# Fitting a nanobody to a Leptospira antitoxin

A valine sits on the face of a helix, ringed by the side chains of a 123-residue nanobody. It belongs to the target, a ribbon-helix-helix domain protein from Leptospira that is the antitoxin component of a toxin-antitoxin system.

Target sequence: MNSNLKEIDAVTEQLKSVQLALDYFKEKQLKRESVSEAAVEFVEKASLVLDRAERSEITLSEDQRRKIKNNLLKIRASLVKNQE

Starting nanobody: QVQLQESGGGLVQPGGSLRLSCAASGFSFIHFVMNWVRQAPGEGREWVSSINQFGDSTYYADSVKGRFTIARDNVKNTLYLLMDSLKSDDTAVYYCARSVIAGSHDVDDFMSWGQGTQVTVSS

Predicted complex (target, then binder):
């Protein structure tokens, strides 16, 4: 009982951390500040959650997994720089 | 804990070769762009080479193009820099760092730096 609740709480904290990192990135973007640190933080937290789900260490719903993957794709696409 | 550890530096003569390694742990290596940066004594950091997360796009500073080869092993979570035809101007501490911004060669976009490995090219 208590170990299952702690596991659910840990997954909830990881998902909250991913969302907070995304919100931080969006805040930097809105303020037209450098996004490099926020982007690294988001990719690290999002990829950790996805990798743990892939290893069956946590369970994500299909909607949760899709949302994280879509946000990863969007952030990577927004960061492409054209070099002259 | 995110860690990058460079190794493989040393003293070589001009025209020699070295292979640098960067062992990564504590993060999902396959999700990041990996970069080599060098710093000569009394100078700023100079971007050397980058490789995308899949290993299928590589980028080089003009000063090393044709002489250096970047590679990654996503099974062993290790980044490599193969350096051939070394010159005295290549003398520096070499660092690896991770990033997420594709096509950026700006060292201010690189994060999670290793401690570096010394490369000395001297006759």
């Amino acid at each position: 009982m208590n170990s299952n609740l702690k596991e659910i709480d840990a997954v909830t904290e990881q998902l909250k951390s991913v969302q907070l990192a995304l919100d931080y990135f969006k805040e930097k973007q809105l303020k037209r500040e450098s996004v490099s640190e926020a982007a690294v933080e988001f990719v690290e937290k999002a990829s950790l959650v996805l990798d743990r789900a892939e290893r069956s260490e946590i369970t994500l719903s299909e909607d949760q997994r899709r949302k994280i993957k879509n946000n990863l794709l969007k952030i990577r696409a927004s960061l492409v720089k054209n070099q002259e | 804990q995110v860690q990058l550890q460079e190794s493989g530096g040393g003293l070589v003569q001009p025209g020699g070769s070295l292979r640098l390694s960067c062992a990564a742990s504590g993060f999902s290596f396959i999700h990041f762009v990996m970069n080599w940066v060098r710093q000569a004594p009394g100078e700023g950091r100079e971007w050397v080479s980058s490789i995308n997360q899949f290993g299928d796009s590589t980028y080089y500073a003009d000063s090393v193009k044709g002489r250096f080869t970047i590679a990654r092993d996503n099974v062993k979570n290790t980044l490599y820099l193969l350096m051939d035809s070394l010159k005295s101007d290549d003398t520096a501490v070499y660092y690896c760092a991770r990033s997420v911004i594709a096509g950026s060669h700006d060292v201010d976009d690189f994060m999670s730096w290793g401690q570096g490995t010394q490369v000395t090219v001297s006759s």

Every structure and binding outcome here is computed rather than measured. Residues are numbered sequentially along each chain, without an antibody numbering scheme.

That valine, the target's Val40, meets Phe32 from the binder's CDR1 loop and Val100 and Met111 from CDR3. Around it, the target's Ser36, Glu44, Asp51, Arg76 and Lys81 make polar contacts with the binder.

## Step 1: Isoleucine 101 to arginine

Built from the starting design, the isoleucine 101 to arginine variant is the weaker binder in prediction. In CDR3, Ile101 rests against the target's Ser36, Leu79 and Lys81, whereas the variant has no reliable pose. A positive charge may be unwelcome beside a leucine and a lysine.

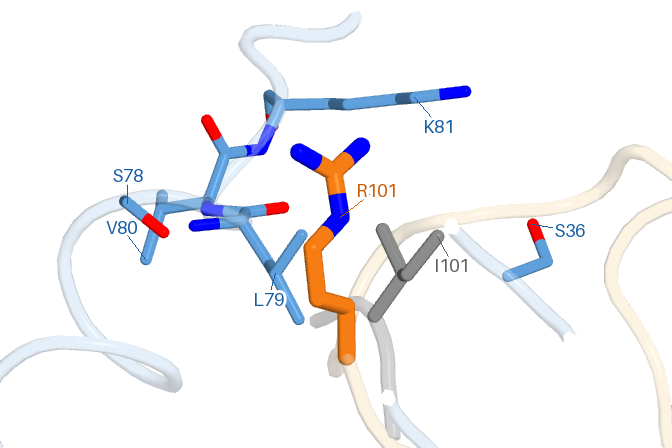
Isoleucine 101 (gray) to arginine (orange), laid onto the earlier design's pose, with the target's Ser36, Leu79 and Lys81 in blue. Each close-up shows one of several predicted models, with close polar atoms joined by dashes; the text goes by what most predictions agree on, which may be fewer bonds.

## Step 2: Valine 100 to lysine

Following the swap of valine 100 to lysine, the modelled complex is less stable. The binder's Val100 nestles among the target's Ala39, Val40, Val43 and Leu79. The variant cannot be placed with confidence, but a long, charged side chain is probably a poor match for this nonpolar patch.

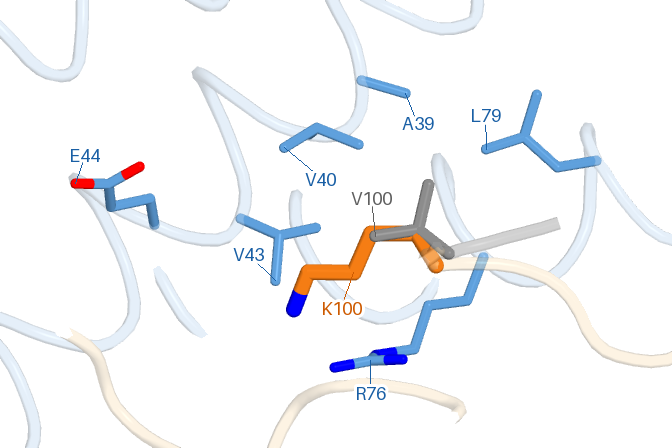
Valine 100 to lysine, laid onto the earlier design's pose, with the target's Ala39, Val40, Val43 and Leu79.

## Step 3: Phenylalanine 32 to methionine

With phenylalanine 32 changed to methionine, predicted affinity is lower. The CDR1 ring lies across the target's Val40, Val43 and Glu44, and without it the pose is uncertain. Methionine is also hydrophobic, so the ring's flat, rigid shape may be what is missed.

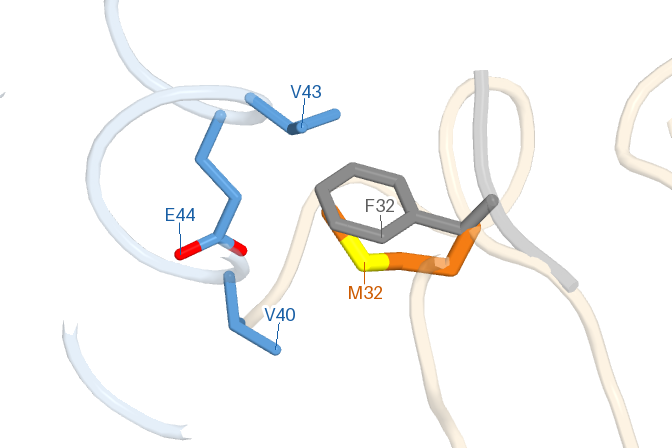
Phenylalanine 32 to methionine, beside the target's Val40, Val43 and Glu44.

## Step 4: Phenylalanine 54 to aspartate

The effect of phenylalanine 54 to aspartate on predicted binding is positive, and the swap is carried forward. The CDR2 phenylalanine has no lasting contact, while aspartate forms a salt bridge with the target's Arg76. The binder's Gln53 also settles against that arginine, and its His31 gives up a backbone hydrogen bond to it. Turning an idle ring into a complementary charge plausibly explains the gain.

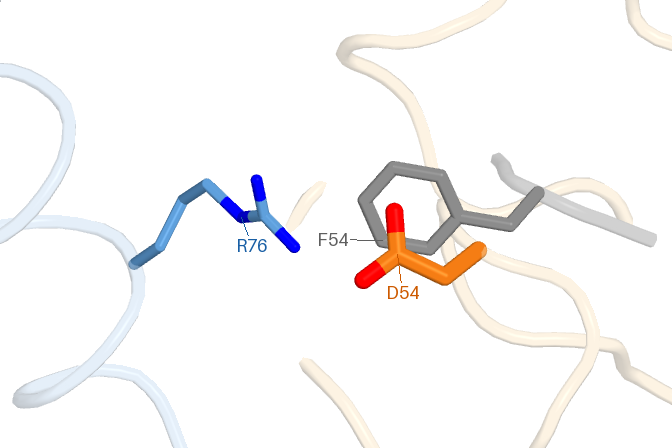
Phenylalanine 54 to aspartate, with the target's Arg76.

## Step 5: Valine 100 to leucine

Swapping valine 100 to leucine pushes predicted binding sharply downward. Valine's fit against the target's Ala39, Val40, Val43 and Leu79 gives way to an unresolved pose. Leucine is longer and branches farther from the backbone, which suggests that shape matters here as well as hydrophobicity.

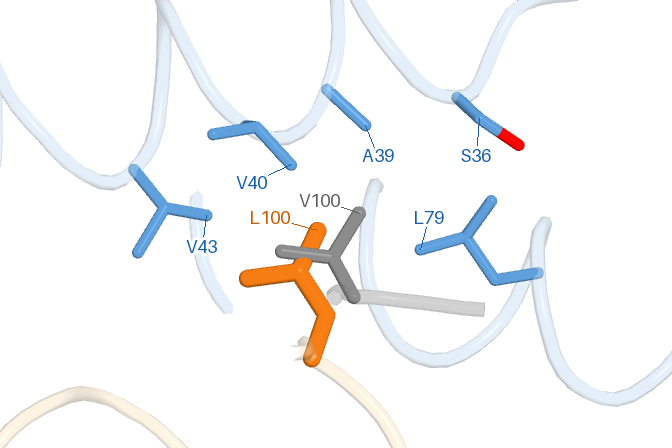
Valine 100 to leucine, among the target's Ala39, Val40, Val43 and Leu79.

## Step 6: Isoleucine 101 to arginine, with Asp54

Made from the best design so far, the isoleucine 101 to arginine variant is predicted to bind more weakly. Arginine keeps isoleucine's contact with the target's Leu79 but leaves Ser36 and Lys81, and the binder's Asp54 loses its salt bridge to the target's Arg76. The cost may therefore extend beyond CDR3.

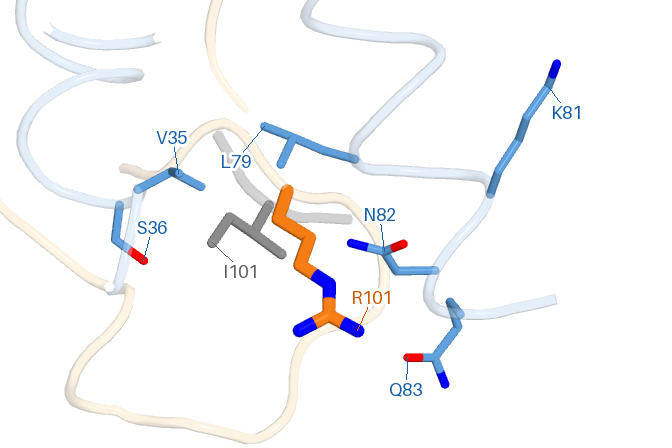
Isoleucine 101 to arginine, near the target's Ser36, Leu79 and Lys81.

## Step 7: Arginine 98 to asparagine

After the swap of arginine 98 to asparagine, the computed complex is far less stable. Arg98, in CDR3, forms a salt bridge with the target's Glu44, and the variant yields no dependable pose. Short, neutral asparagine presumably lacks both the reach and the charge for that pairing.

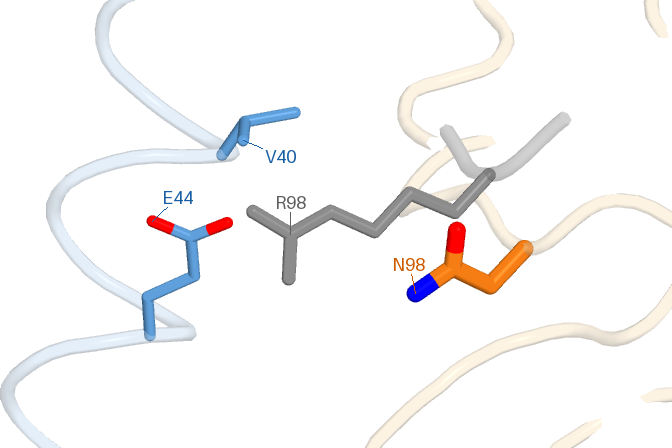
Arginine 98 to asparagine, with the target's Val40 and Glu44.

## Step 8: Serine 28 to threonine

Expected affinity for the serine 28 to threonine variant is lower than for the best design so far. Either CDR1 side chain hydrogen-bonds to the target's Asp51. Around the target's Arg76, however, the binder loses Gln53's packing and Asp54's salt bridge while regaining His31's backbone bond. The added methyl group may nudge the loops into a less favorable arrangement.

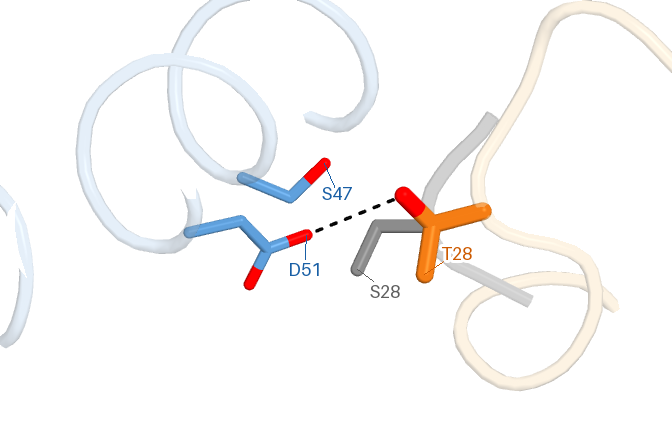
Serine 28 to threonine, beside the target's Ser47 and Asp51.

## Step 9: Arginine 98 to methionine

The computed effect of arginine 98 to methionine on binding is strongly negative. Methionine cannot make arginine's salt bridge to the target's Glu44, and no trustworthy pose emerges. Since long and short neutral replacements both fare badly, the charged group is probably what counts.

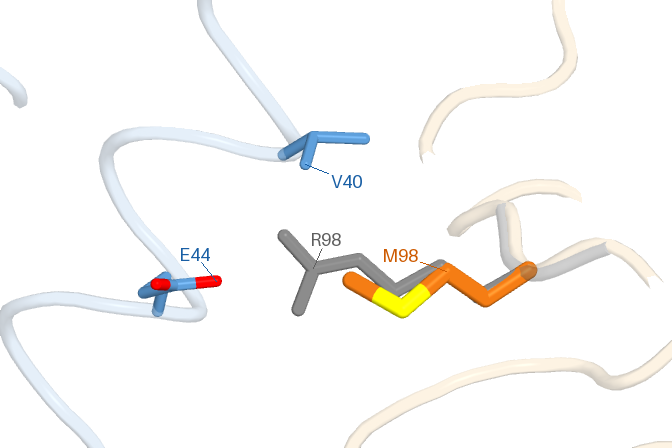
Arginine 98 to methionine, laid onto the earlier design's pose, with the target's Val40 and Glu44.

## Step 10: Valine 100 to isoleucine

Changing valine 100 to isoleucine moves modelled binding downward. Isoleucine keeps valine's branching and adds a single carbon, yet its placement is uncertain. The patch formed by the target's Ala39, Val40, Val43 and Leu79 seems to leave little room for anything larger than valine.

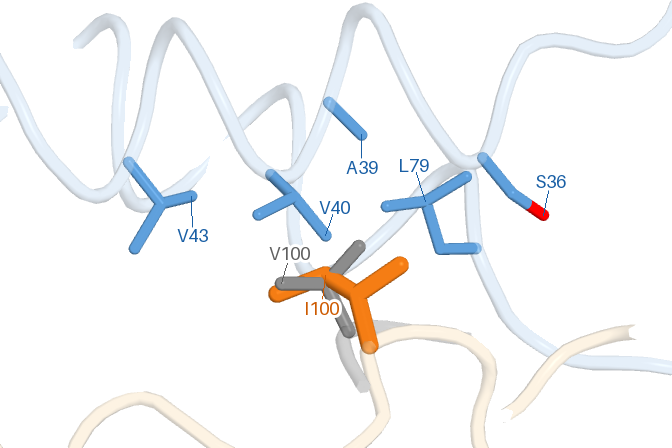
Valine 100 to isoleucine, among the target's Ala39, Val40, Val43 and Leu79.

## Step 11: Isoleucine 30 to arginine

The isoleucine 30 to arginine variant is predicted to be the stronger binder and becomes the best design so far. Ile30, in CDR1, has no consistent partner, whereas arginine forms salt bridges with the target's Asp51 and Glu54. The charges are complementary, although the benefit could also come from replacing a branched side chain with a flexible one.

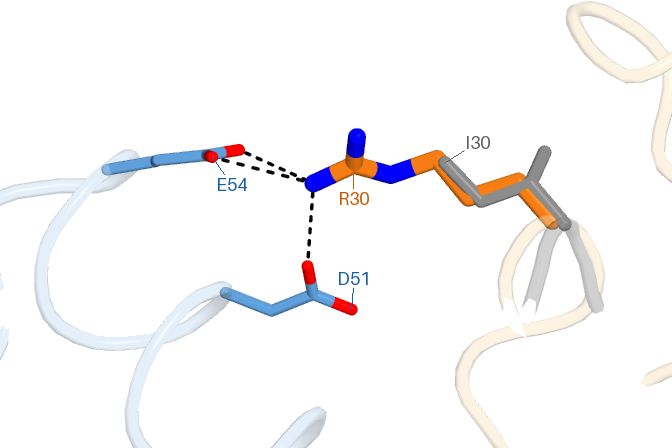
Isoleucine 30 to arginine, with the target's Asp51 and Glu54.

## Step 12: Histidine 31 to asparagine

Following the swap of histidine 31 to asparagine, the predicted complex is much less stable. Both CDR1 side chains lean on the target's Ser47, so the contacts do not explain the loss.

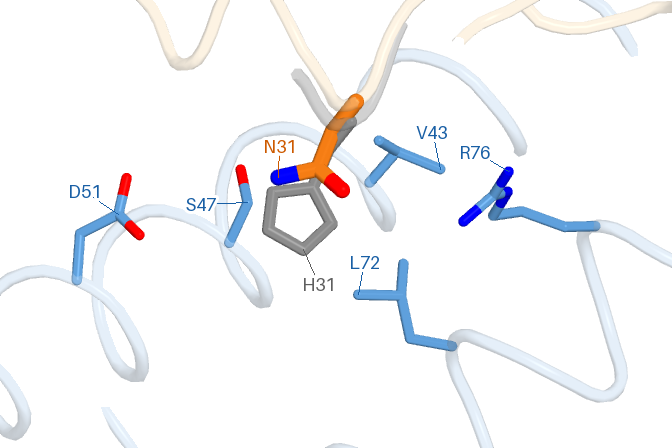
Histidine 31 to asparagine, near the target's Val43, Ser47, Leu72 and Arg76.

## Step 13: Glutamine 53 to aspartate

Computed affinity is far lower with glutamine 53 changed to aspartate. In CDR2, Gln53 both hydrogen-bonds to the target's Arg76 and lies against it, and aspartate trades these contacts for a salt bridge. The new pairing may not repay the lost packing, or the crowding of negative charge beside the binder's Asp54.

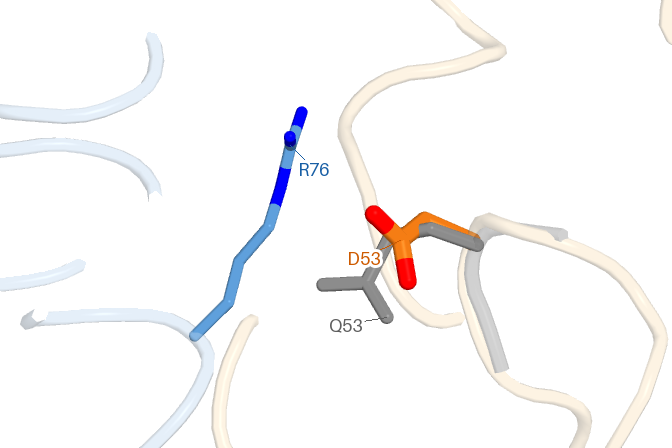
Glutamine 53 to aspartate, with the target's Arg76.

## Step 14: Isoleucine 101 to arginine, with Arg30 and Asp54

In this setting, isoleucine 101 to arginine has a negative effect on predicted binding. Arginine retains contact with the target's Leu79 and Lys81 and adds a hydrogen bond to the Leu79 backbone, but leaves Ser36. The binder's Ala102 loses its backbone bond to that leucine, and its Asp109 loses a salt bridge to that lysine. Arginine apparently fits at its neighbors' expense.

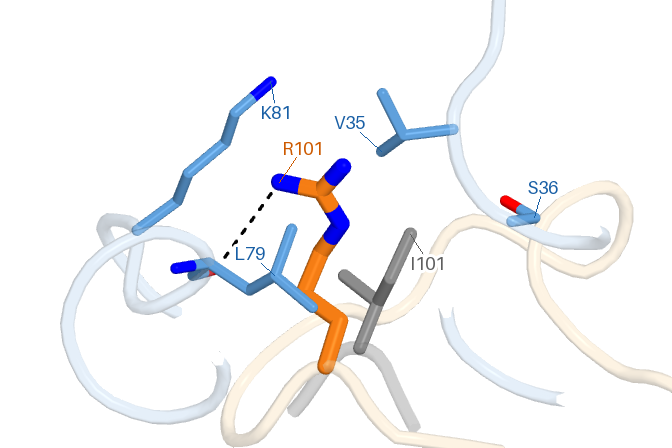
Isoleucine 101 to arginine, beside the target's Val35, Ser36, Leu79 and Lys81.

## Step 15: Phenylalanine 32 to tyrosine

Swapping phenylalanine 32 to tyrosine pushes computed binding down. The ring still touches the target's Val43, but packing against Glu44 gives way to hydrogen bonds with its side chain and backbone. The binder's Ile101 and Met111 both lose contact with the target's Ser36, and Met111 also with the target's Glu37. Accommodating the hydroxyl may loosen the fit of CDR3.

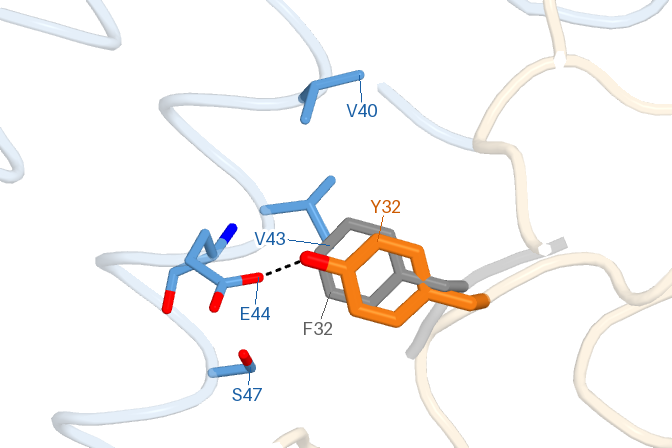
Phenylalanine 32 to tyrosine, with the target's Val40, Val43, Glu44 and Ser47.

## Step 16: Alanine 102 to methionine

Built from the best design so far, the alanine 102 to methionine variant is predicted to be much the stronger binder, and the swap is kept. Both CDR3 residues make backbone-to-backbone hydrogen bonds with the target's Leu79 and Lys81 and touch Val80, while the swap costs the binder's Asp109 its salt bridge to the target's Lys81. These contacts alone do not explain the gain, though methionine may cover Val80 more fully.

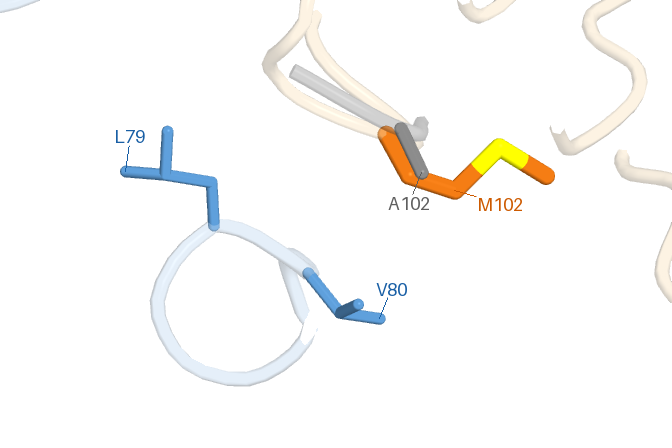
Alanine 102 to methionine, beside the target's Leu79 and Val80.

## Step 17: Arginine 30 to methionine

After the swap of arginine 30 to methionine, the modelled complex is about equally stable, and arginine stays. The salt bridges to the target's Asp51 and Glu54 disappear, and methionine finds no regular partner. Those bridges seem to contribute little, perhaps because water competes for the charges.

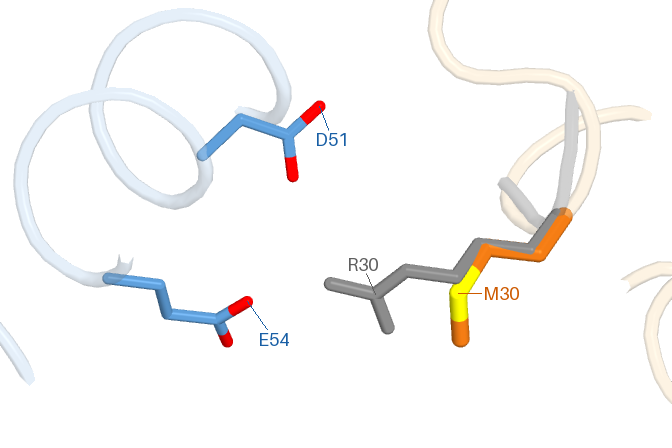
Arginine 30 to methionine, with the target's Asp51 and Glu54.

## Step 18: Arginine 30 to lysine

Predicted affinity is about the same with arginine 30 changed to lysine, so arginine again stays. Lysine only grazes the target's Glu54, where arginine pairs with both Asp51 and Glu54. The earlier gain here may owe more to replacing isoleucine with an unbranched side chain than to charge.

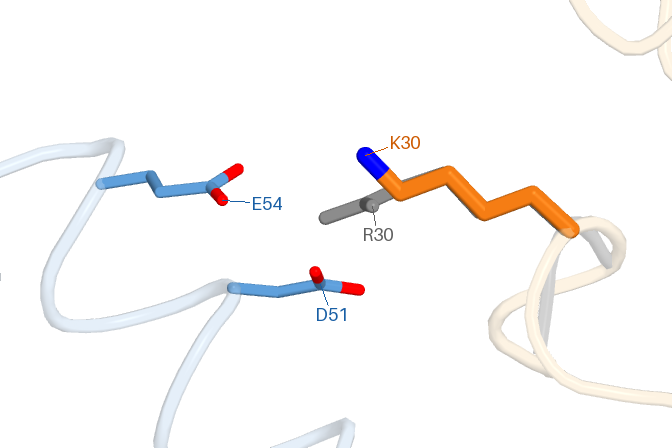
Arginine 30 to lysine, with the target's Asp51 and Glu54.

## Step 19: Aspartate 109 to asparagine

Changing aspartate 109 to asparagine drives predicted binding steeply downward. Asp109, in CDR3, holds the target's Ser36 through packing and through side-chain and backbone hydrogen bonds, of which asparagine keeps only the side-chain bond. The pose shifts, bringing the binder's Ile101 against the target's Val80 and Gln83. The target's Arg76 parts from the binder's Gln53 and Asp54 and bonds to the His31 backbone. The aspartate probably helps orient the whole nanobody.

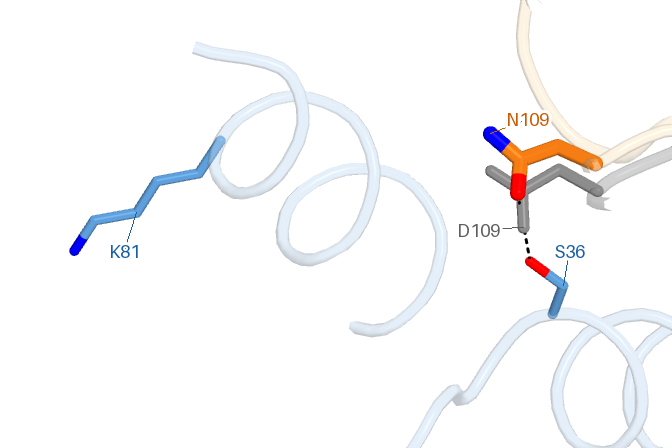
Aspartate 109 to asparagine, near the target's Ser36 and Lys81.

## The design with Arg30, Asp54 and Met102

The best design overall combines phenylalanine 54 to aspartate, isoleucine 30 to arginine and alanine 102 to methionine. It is predicted to bind far better than the start, with a confidently modelled interface.

Final sequence: QVQLQESGGGLVQPGGSLRLSCAASGFSFRHFVMNWVRQAPGEGREWVSSINQDGDSTYYADSVKGRFTIARDNVKNTLYLLMDSLKSDDTAVYYCARSVIMGSHDVDDFMSWGQGTQVTVSS

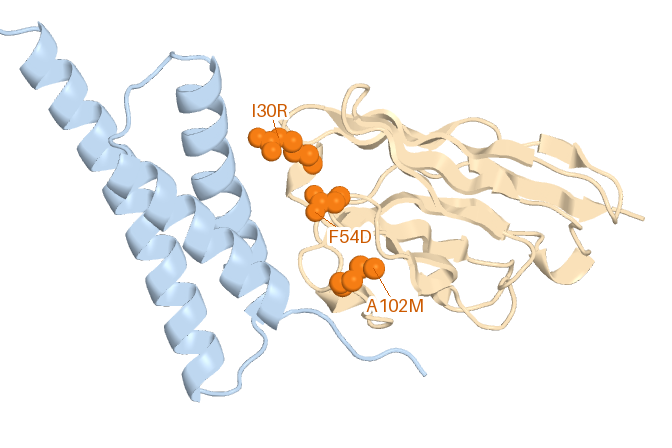
The whole final complex, with the target in pale blue, the binder in pale orange and the side chains that differ from the start as orange spheres.

## What this target wants from a binder

The predictions favor a closely fitted nonpolar center: the binder's Phe32 and Val100 against the target's Val40 and Val43, and its Ile101 and Met102 along the target's loop from Leu79 to Lys81. Around this they favor arginine at binder position 98 for the target's Glu44, aspartate at 109 for its Ser36, and neutral glutamine at 53 beside aspartate at 54 for its Arg76. In CDR1, Ser28 and His31 are preferred, while position 30 accepts arginine, lysine or methionine about equally.

They disfavor larger side chains at binder position 100, arginine at 101, methionine or tyrosine at 32, aspartate at 53, and loss of charge at 98 or 109. On this surface, an added hydrogen bond or salt bridge is not expected to help if it costs existing packing.